Designing an antibody against small ribosomal subunit protein bS16

A helical leucine near the target's C-terminus lies against the heavy-chain loops of the starting antibody Fv. The target is small ribosomal subunit protein bS16 from Candidatus Desantisbacteria. Every structure and outcome here is a computer prediction, with nothing measured at the bench.

Target sequence: MLKIRLRRVGGKNKPCYQLVLCDSRVSVRGKIIEKMGNFNPKLDPPLIGIKRERIDYWVKKGAKFSDRVESLLKKTSETTTGGLNEVAG

Starting design: VH: QVQLQQSGAEVKKPGESLKISCEASGYIFTDYFIGWVRQMPGKGLEWMGIIYPANSVTRYSPPFQGQVTITADRSITTAYLEWSSLKASDTAMYYCARYSERKKKGYDDPWGQGTLVTVSS VL: DIQMTQSPDSLAVSLGERATINCESSQTLKGFLGVDHPPAWYQQKPGQPPKLLISWNNNRASGVPDRFSGSGSGTSFTLTISSLQAEDVAVYYCQQTYSLPLTFGQGTRLEIK

Structure prediction before any mutation:
């Protein structure tokens, strides 16, 4: 099953994540099909470089959001729905 | 106070190069976007492109891709719009404007005062 | 690319009356999870640079009177001036920032009837 989830890429005391498409049967550190954004909880906005059209494409193909991603997208909707977010990423 | 101060009016000939400036003050330069807007005499507003100074990423409207270059210098909080070879059709008023992605009450995203560019033989 | 079409191209409104300016996008400005990203509205008086009036439908820029408001969703958006004053004579522009390239409407000229 295709899933859009967060993958940690930061080191100790650097909580940085990527928003990625992967197969849910593979570990979160396994093969990434596509990277679609960045998340840093210490930033405002914390989600940047969100590739909206790529997310829409994969959702149409049956990809699901993880619970954490869905909650995060809802919290940050004003900063993640605009074209300027793509320039920031 | 937040301000964008543009360089002065220019009178040029076709084929000459030009770089106009937009100096920002009163805010953290790397937190916001700077866009460039053309207004031809008696016409409406045309979005030319944008830069995010924090990462120097630029994006252009298709008619301007390859026609102009947008840059920024973080050390002097200044954005630039540059032509390598001006055309008479580049005669216009050019504005810089600050853009933000965030909804903020009472927020003022300023425009520069404009730079009139006149290109004639 | 998203086209922004304003209507009317010009209008004349009596002092104290309501002015309504419409802006329509060629594509929805509503993203995934159904979140709107409405256009910004700008005012340009003769001989002056444009000035931001409204973002996010009803987030008024600093110093903008409360007679200015925006509304709309999807593809249809409206700037309303509830009681027109003489200083409101200007050209008004919408601009979508939902998708690159950013695009302005063609402008609406507002005059006193």
């Amino acid at each position: 099953m295709l899933k859009i989830r967060l993958r940690r890429v930061g080191g100790k005391n650097k909580p940085c994540y990527q928003l990625v498409l992967c197969d849910s049967r593979v570990s979160v550190r396994g093969k990434i099909i596509e990277k679609m954004g960045n998340f840093n909880p210490k930033l405002d906005p914390p989600l940047i470089g969100i590739k909206r059209e790529r997310i829409d494409y994969w959702v149409k193909k049956g990809a699901k959001f993880s619970d954490r991603v869905e909650s995060l997208l809802k919290k940050t909707s004003e900063t993640t729905t605009g074209g300027l977010n793509e320039v920031a990423g | 106070q937040v301000q964008l101060q543009q360089s002065g009016a220019e009178v040029k000939k076709p084929g000459e190069s030009l770089k106009i400036s937009c100096e920002a003050s009163g805010y953290i330069f790397t937190d916001y976007f700077i866009g460039w807007v053309r207004q031809m005499p008696g016409k409406g507003l045309e979005w030319m492109g944008i830069i995010y100074p924090a990462n120097s990423v630029t994006r252009y409207s298709p008619p301007f891709q390859g026609q102009v270059t947008i840059t920024a210098d973080r050390s002097i909080t200044t954005a630039y719009l540059e032509w390598s070879s001006l055309k008479a059709s580049d005669t216009a008023m050019y504005y810089c404007a600050r853009y933000s992605e965030r909804k903020k009450k009472g927020y003022d995203d300023p425009w520069g005062q404009g730079t009139l560019v006149t290109v004639s033989s | 690319d998203i086209q922004m079409t304003q209507s009317p191209d010009s209008l004349a409104v009596s002092l104290g009356e309501r002015a309504t300016i419409n802006c329509e996008s060629s594509q929805t400005l509503k993203g995934f999870l159904g979140v709107d990203h409405p256009p910004a509205w700008y005012q340009q008086k003769p001989g002056q640079p444009p000035k931001l009036l409204i973002s996010w439908n009803n987030n008024r820029a600093s110093g903008v009177p409360d007679r200015f408001s925006g509304s709309g969703s999807g593809t249809s958006f409206t700037l309303t001036i509830s009681s027109l004053q003489a200083e409101d004579v200007a050209v008004y522009y919408c601009q979508q920032t939902y998708s690159l390239p950013l695009t302005f409407g063609q402008g609406t000229r507002l005059e006193i009837k």

HC and LC mark the binder's heavy and light chains, each numbered sequentially rather than by an antibody scheme. Residues without a chain label, such as that leucine, Leu84, belong to the target. Each design modifies the running best, initially the starting design.

1. Do HC Tyr52 to Glu, HC Tyr99 to Thr and LC Val35 to Phe together help, hurt or make no difference? Prediction: They hurt. Originally, HC Tyr52 in CDR-H2 rests on Ala88, HC Tyr99 in CDR-H3 on Leu84, and LC Val35 in CDR-L1 on Ser77 and Thr81. The variant has no reliable pose. Removing aromatic rings from nonpolar partners may be costly, but no single change can be blamed.

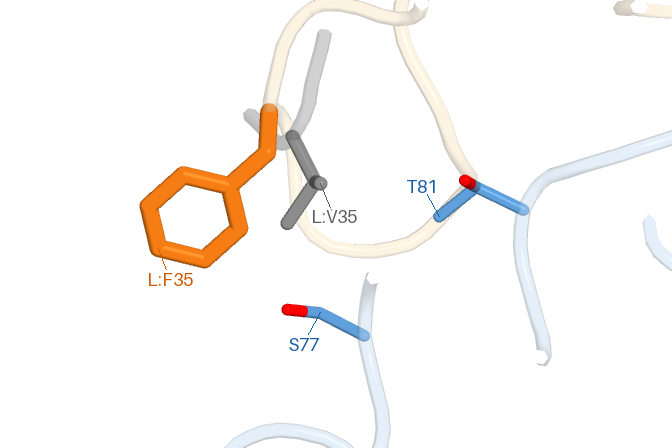
LC Val35 to Phe is overlaid on the earlier pose near Ser77 and Thr81, with the old side chain gray, the new one orange and target residues blue. In every panel, a dashed line is a polar contact in that particular model; the description keeps to bonds found in a majority of the models.

2. Could you check whether HC Phe33 to Tyr gives the target a stronger partner than the running best? Prediction: No, a roughly equivalent one. This CDR-H1 ring lies against Leu84, Val87 and Ala88. Tyrosine keeps Leu84 and Val87 and hydrogen-bonds to the Leu84 backbone, but loses Ala88. Gain and loss may cancel, and phenylalanine stays.

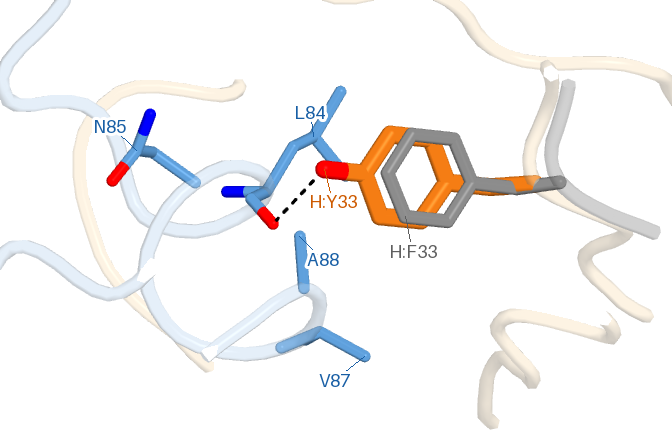
HC Phe33 to Tyr is shown with Leu84, Val87 and Ala88.

3. Would LC Leu100 to Lys make the binder better? Prediction: Probably not; it looks worse. The CDR-L3 leucine touches Gly83 and Val87, whereas the lysine variant cannot be placed with confidence. A charge plausibly suits this nonpolar patch poorly.

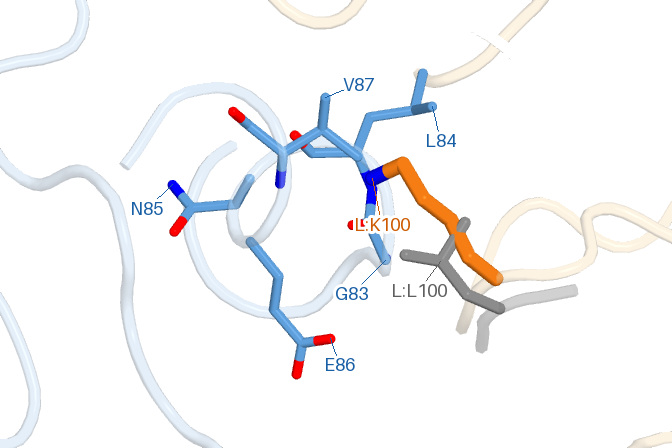
LC Leu100 to Lys is overlaid on the earlier pose near Gly83, Leu84 and Val87.

4. Is the LC Tyr98 to His variant likely to gain or lose affinity? Prediction: Likely to lose it. This CDR-L3 tyrosine lies against Arg52, and its backbone hydrogen-bonds to Arg52 and the Gly83 backbone. Histidine yields no dependable pose. Its smaller, more polar ring may be a poorer partner for the arginine.

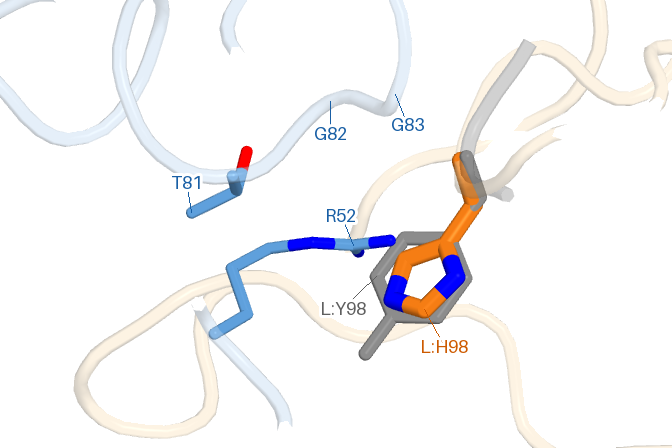
LC Tyr98 to His is overlaid on the earlier pose near Arg52 and Gly83.

5. Is HC Asn55 to Val likely to strengthen binding? Prediction: No, it probably weakens it. From CDR-H2, the asparagine hydrogen-bonds to the backbone of Val87 and Ala88. The valine variant's placement is uncertain, but its side chain cannot form such bonds, which may explain the decline.

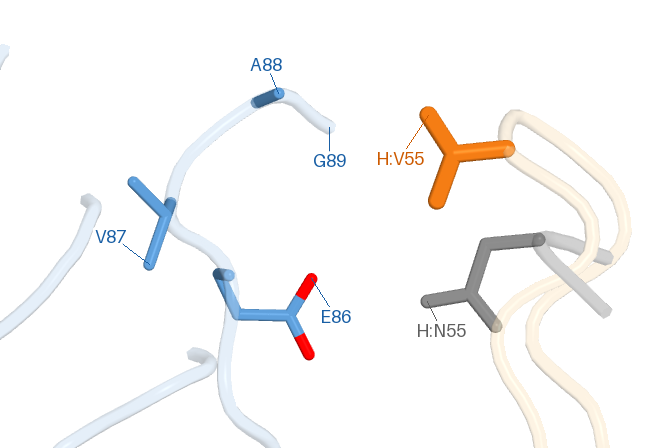
HC Asn55 to Val is shown with Val87 and Ala88.

6. How would you rate HC Glu101 to Gln, HC Arg102 to Leu and LC His37 to Arg together: helpful, harmful or neutral? Prediction: Harmful. In CDR-H3, HC Glu101 touches Thr79, Leu84 and Asn85 and bonds to the Asn85 backbone, while HC Arg102 forms a salt bridge with Asp44. LC His37 in CDR-L1 hydrogen-bonds to Thr81 and touches Gly82. No trustworthy pose emerges. Leucine cannot keep the salt bridge, though its share of the decline is unknown.

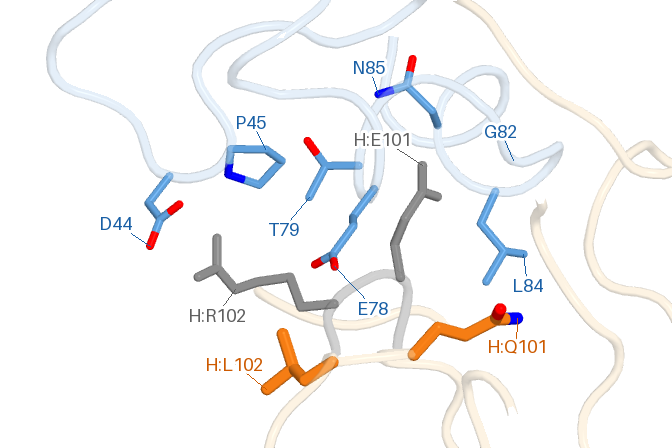
HC Glu101 to Gln and HC Arg102 to Leu are overlaid on the earlier pose near Asp44, Thr79, Leu84 and Asn85.

7. Does LC Leu33 to Phe give the target a stronger partner? Prediction: Yes, a stronger one. At this CDR-L1 position, leucine reaches only Leu73. Phenylalanine keeps that contact and adds Phe65, Glu70 and Lys74. The broad ring probably covers more nonpolar surface, including the carbon stems of the charged residues. This becomes the running best.

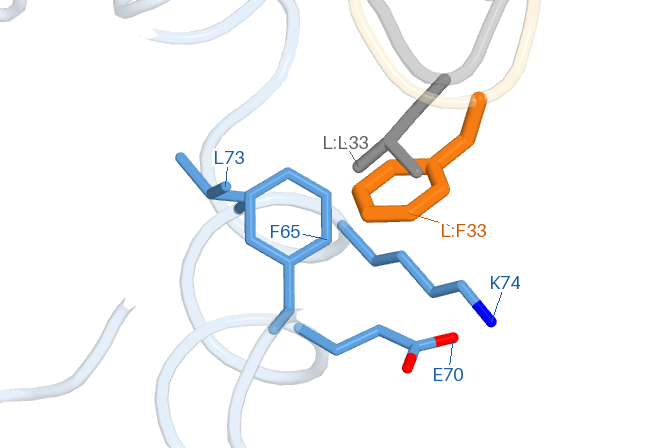
LC Leu33 to Phe is shown with Phe65, Glu70, Leu73 and Lys74.

8. Would combining HC Asn55 to Val, HC Ser100 to Pro and LC Tyr98 to Ala improve the binder? Prediction: Probably not; it looks worse. HC Val55 loses asparagine's bond to the Val87 backbone. LC Ala98 keeps the backbone bond to Gly83 but gives up the packing and hydrogen bonds with Arg52. In CDR-H3, HC Ser100 only grazes Leu84, and proline only grazes Thr81 and Leu84.

The pose also shifts, bringing HC Phe33 to Pro45, HC Val57 to Ala88, and HC Tyr52 from Ala88 to Ile48. HC Glu101 leaves Leu84, and the salt bridge from HC Lys103 to Glu78 breaks. The changes' separate effects cannot be untangled.

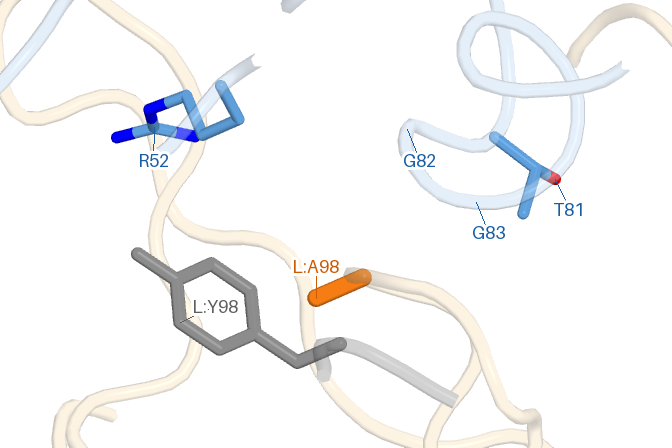
LC Tyr98 to Ala is shown with Arg52 and Gly83.

9. Should LC Leu100 to Met raise or lower affinity? Prediction: Likely neither; affinity probably holds. Leucine touches Gly83 in the running best, and methionine touches Leu84 instead. Both are nonpolar and similar in size, which may explain why methionine is tolerated where lysine is not. Leucine stays.

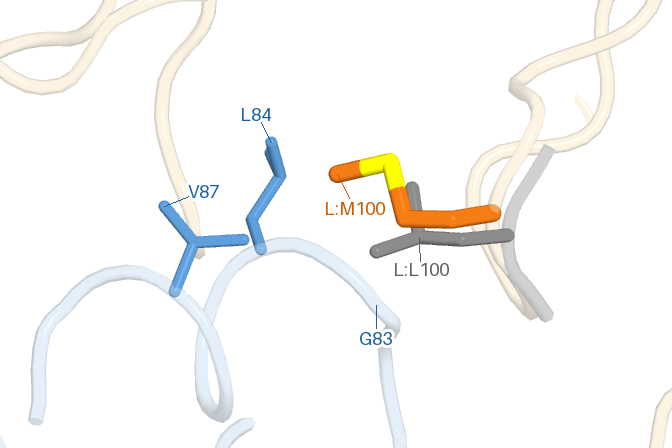
LC Leu100 to Met is shown with Gly83, Leu84 and Val87.

10. Is LC Phe32 to Leu likely to tighten binding? Prediction: No, it probably loosens it. The CDR-L1 ring spans Ile50, Arg52, Ile55 and Leu73. Leucine holds only Ile55 and Leu73, although LC Val35 picks up Thr81. The smaller side chain appears to underfill this largely hydrophobic patch.

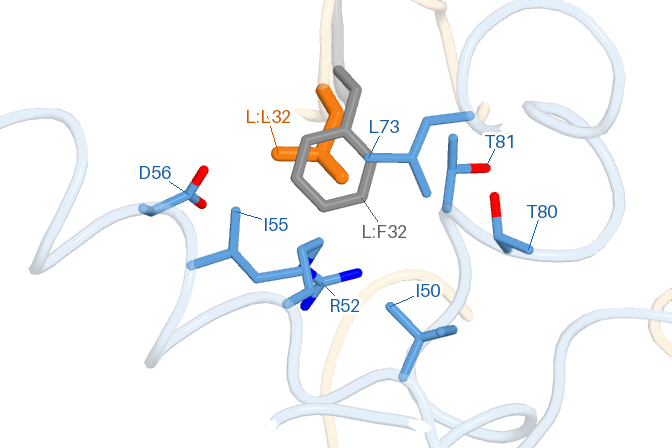
LC Phe32 to Leu is shown with Ile50, Arg52, Ile55 and Leu73.

11. Does LC Phe33 to Tyr help, hurt or make no difference? Prediction: It hurts badly. Tyrosine still meets Phe65, Glu70 and Leu73 but loses Lys74. LC Phe32 also leaves Ile50, and HC Lys103 loses its salt bridge to Glu78. The added hydroxyl may be hard to accommodate, though these contacts only partly explain so large a drop.

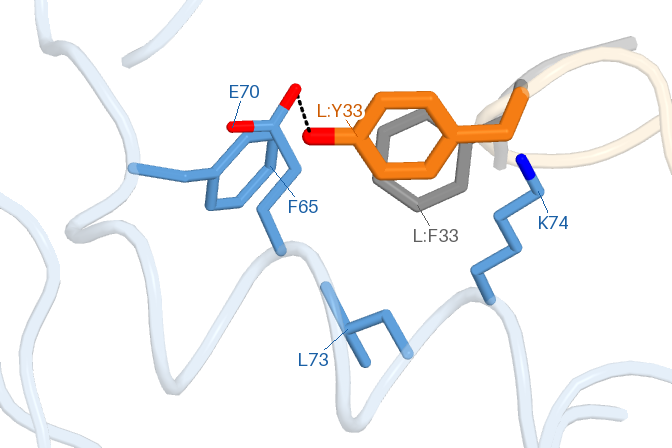
LC Phe33 to Tyr is shown with Phe65, Glu70, Leu73 and Lys74.

12. Could you check whether LC Tyr98 to Asn makes a stronger partner for the target? Prediction: No, a much weaker one. Tyrosine lies against Arg52 and hydrogen-bonds to it and to the Gly83 backbone. With asparagine, the model finds no convincing pose. A short amide probably cannot replace the broad ring beside the arginine.

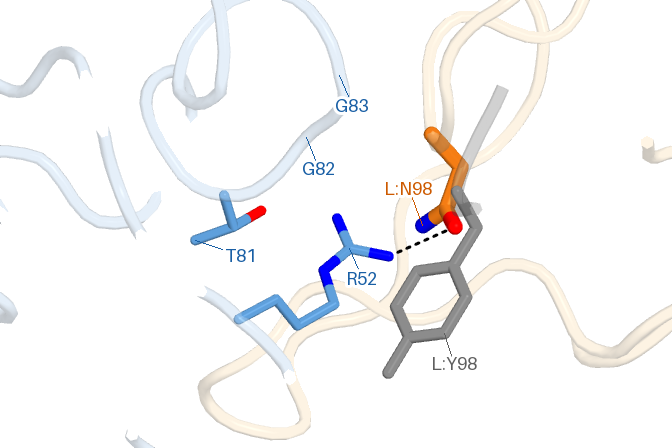
LC Tyr98 to Asn is shown with Arg52 and Gly83.

13. Would HC Lys103 to Arg, LC Val35 to Pro and LC Leu100 to Ile together make the binder better? Prediction: Probably not; it looks far worse. Beforehand, HC Lys103 in CDR-H3 pairs with Glu78, LC Val35 touches Ser77 and LC Leu100 touches Gly83. The variant lacks a reliable pose, so contacts cannot identify the cause. Proline might distort CDR-L1, but it is not tested alone.

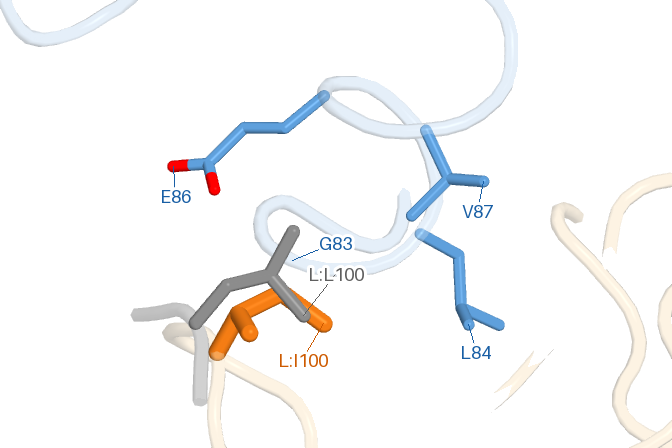
LC Leu100 to Ile is shown with Gly83, Leu84 and Val87.

14. Is the HC Asn55 to Trp variant likely to gain or lose affinity? Prediction: Likely to lose it. Asparagine's bond to the Val87 backbone disappears, tryptophan merely brushes Val87 and Gly89, and the binder adopts a different pose. Together with valine, this suggests that the position needs a compact hydrogen-bond donor.

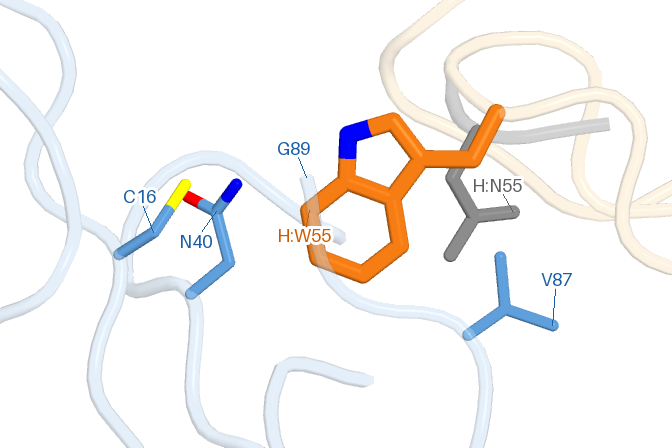
HC Asn55 to Trp is shown near Val87 and Gly89, with the old binder overlaid on the new pose.

15. Is LC Tyr98 to Ser likely to strengthen binding? Prediction: No, it probably weakens it greatly. Tyrosine engages Arg52 and Gly83, while serine leaves the pose unresolved. Keeping a hydroxyl is apparently not enough. As with histidine and asparagine, the missing large ring may matter, perhaps because it also positions the backbone for its bonds.

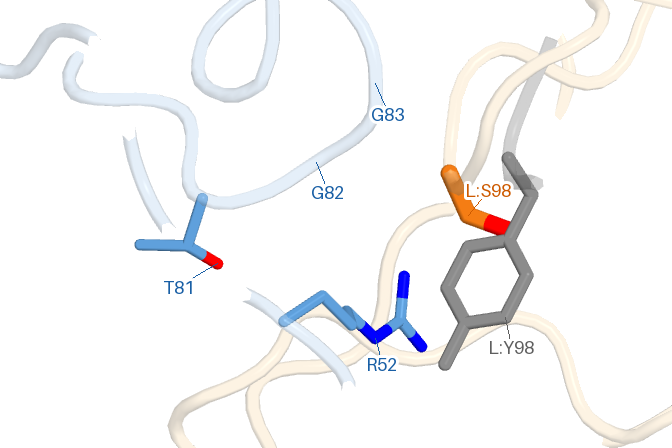
LC Tyr98 to Ser is shown with Arg52 and Gly83.

16. How would you rate HC Glu101 to Leu: helpful, harmful or neutral? Prediction: Helpful. In the running best, glutamate touches only Leu84. Leucine nestles among Pro45, Thr79, Leu84 and Asn85, although HC Lys103 loses its salt bridge to Glu78. A nonpolar side chain probably fits here without the cost of burying a charge. This becomes the running best.

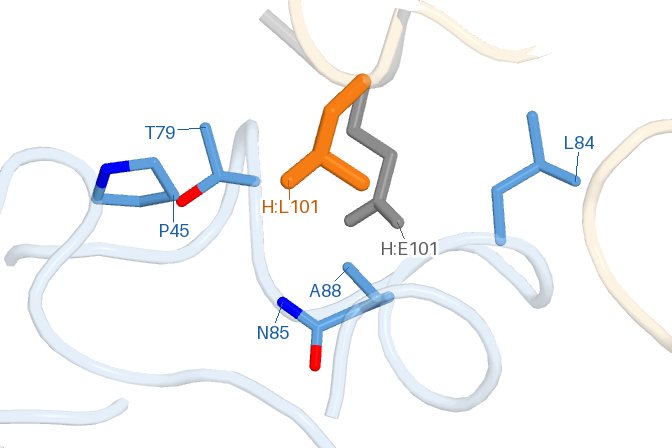
HC Glu101 to Leu is shown with Pro45, Thr79, Leu84 and Asn85.

17. Do HC Lys103 to Arg, HC Gly106 to Asn and HC Tyr107 to Ser together give the target a stronger partner? Prediction: Yes, a stronger one. HC Lys103 only skims Glu78, whereas arginine hydrogen-bonds to the Glu78 backbone, rests on Thr79 and pairs backbone to backbone with it. HC positions 106 and 107, also in CDR-H3, make no lasting target contact before or after.

The backbones of HC Ser100 and HC Leu101 gain bonds to Thr81, and HC Phe33 gains Ala88. HC Ile50 and HC Tyr99 leave Leu84, and HC Arg102 leaves Thr79. The loop may sit better, but credit belongs to the set, especially since arginine also appears in design 13. All three changes are kept.

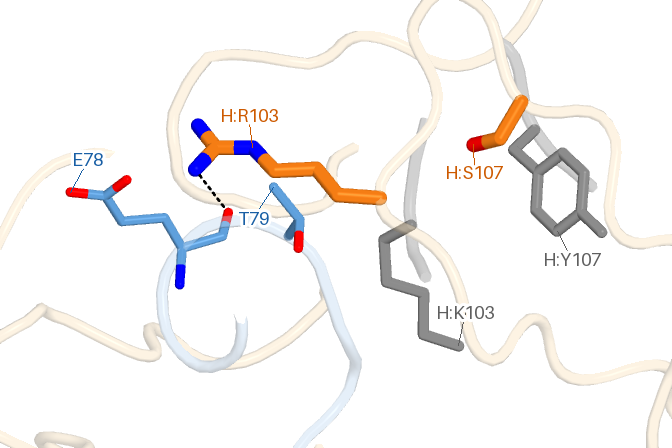
HC Lys103 to Arg and HC Tyr107 to Ser are shown with Glu78 and Thr79.

Design 17 is the best overall, predicted to be far better than the start and to have a confidently modelled interface. It carries LC Leu33 to Phe, HC Glu101 to Leu, HC Lys103 to Arg, HC Gly106 to Asn and HC Tyr107 to Ser.

Final design: VH: QVQLQQSGAEVKKPGESLKISCEASGYIFTDYFIGWVRQMPGKGLEWMGIIYPANSVTRYSPPFQGQVTITADRSITTAYLEWSSLKASDTAMYYCARYSLRRKKNSDDPWGQGTLVTVSS VL: DIQMTQSPDSLAVSLGERATINCESSQTLKGFFGVDHPPAWYQQKPGQPPKLLISWNNNRASGVPDRFSGSGSGTSFTLTISSLQAEDVAVYYCQQTYSLPLTFGQGTRLEIK

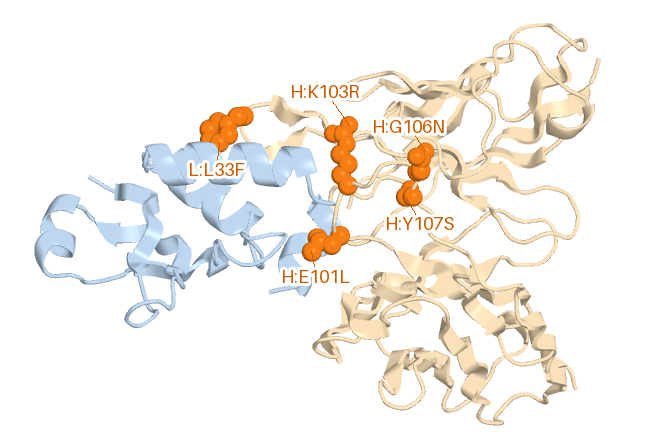
The whole final complex is shown with the target pale blue, the binder pale orange and side chains that differ from the start as orange spheres.

The predictions favor broad nonpolar coverage of this target: phenylalanine at LC 32 against Ile50, Ile55 and Leu73, phenylalanine at LC 33 against Phe65 and Leu73, and leucine at HC 101 between Pro45 and Leu84. HC 33 accepts phenylalanine or tyrosine over Leu84 and Val87, and LC 100 accepts leucine or methionine.

Around these patches, they favor LC Tyr98 beside Arg52 and Gly83, and HC Asn55 bonding to the Val87 backbone. The best model also pairs HC Arg102 with Asp44 and HC Arg103 with Glu78 and Thr79, though neither arginine is tested alone. The predictions argue against shrinking the rings at LC 32 or LC 98, adding a hydroxyl at LC 33, placing lysine at LC 100, or trading HC Asn55 for a hydrophobic side chain.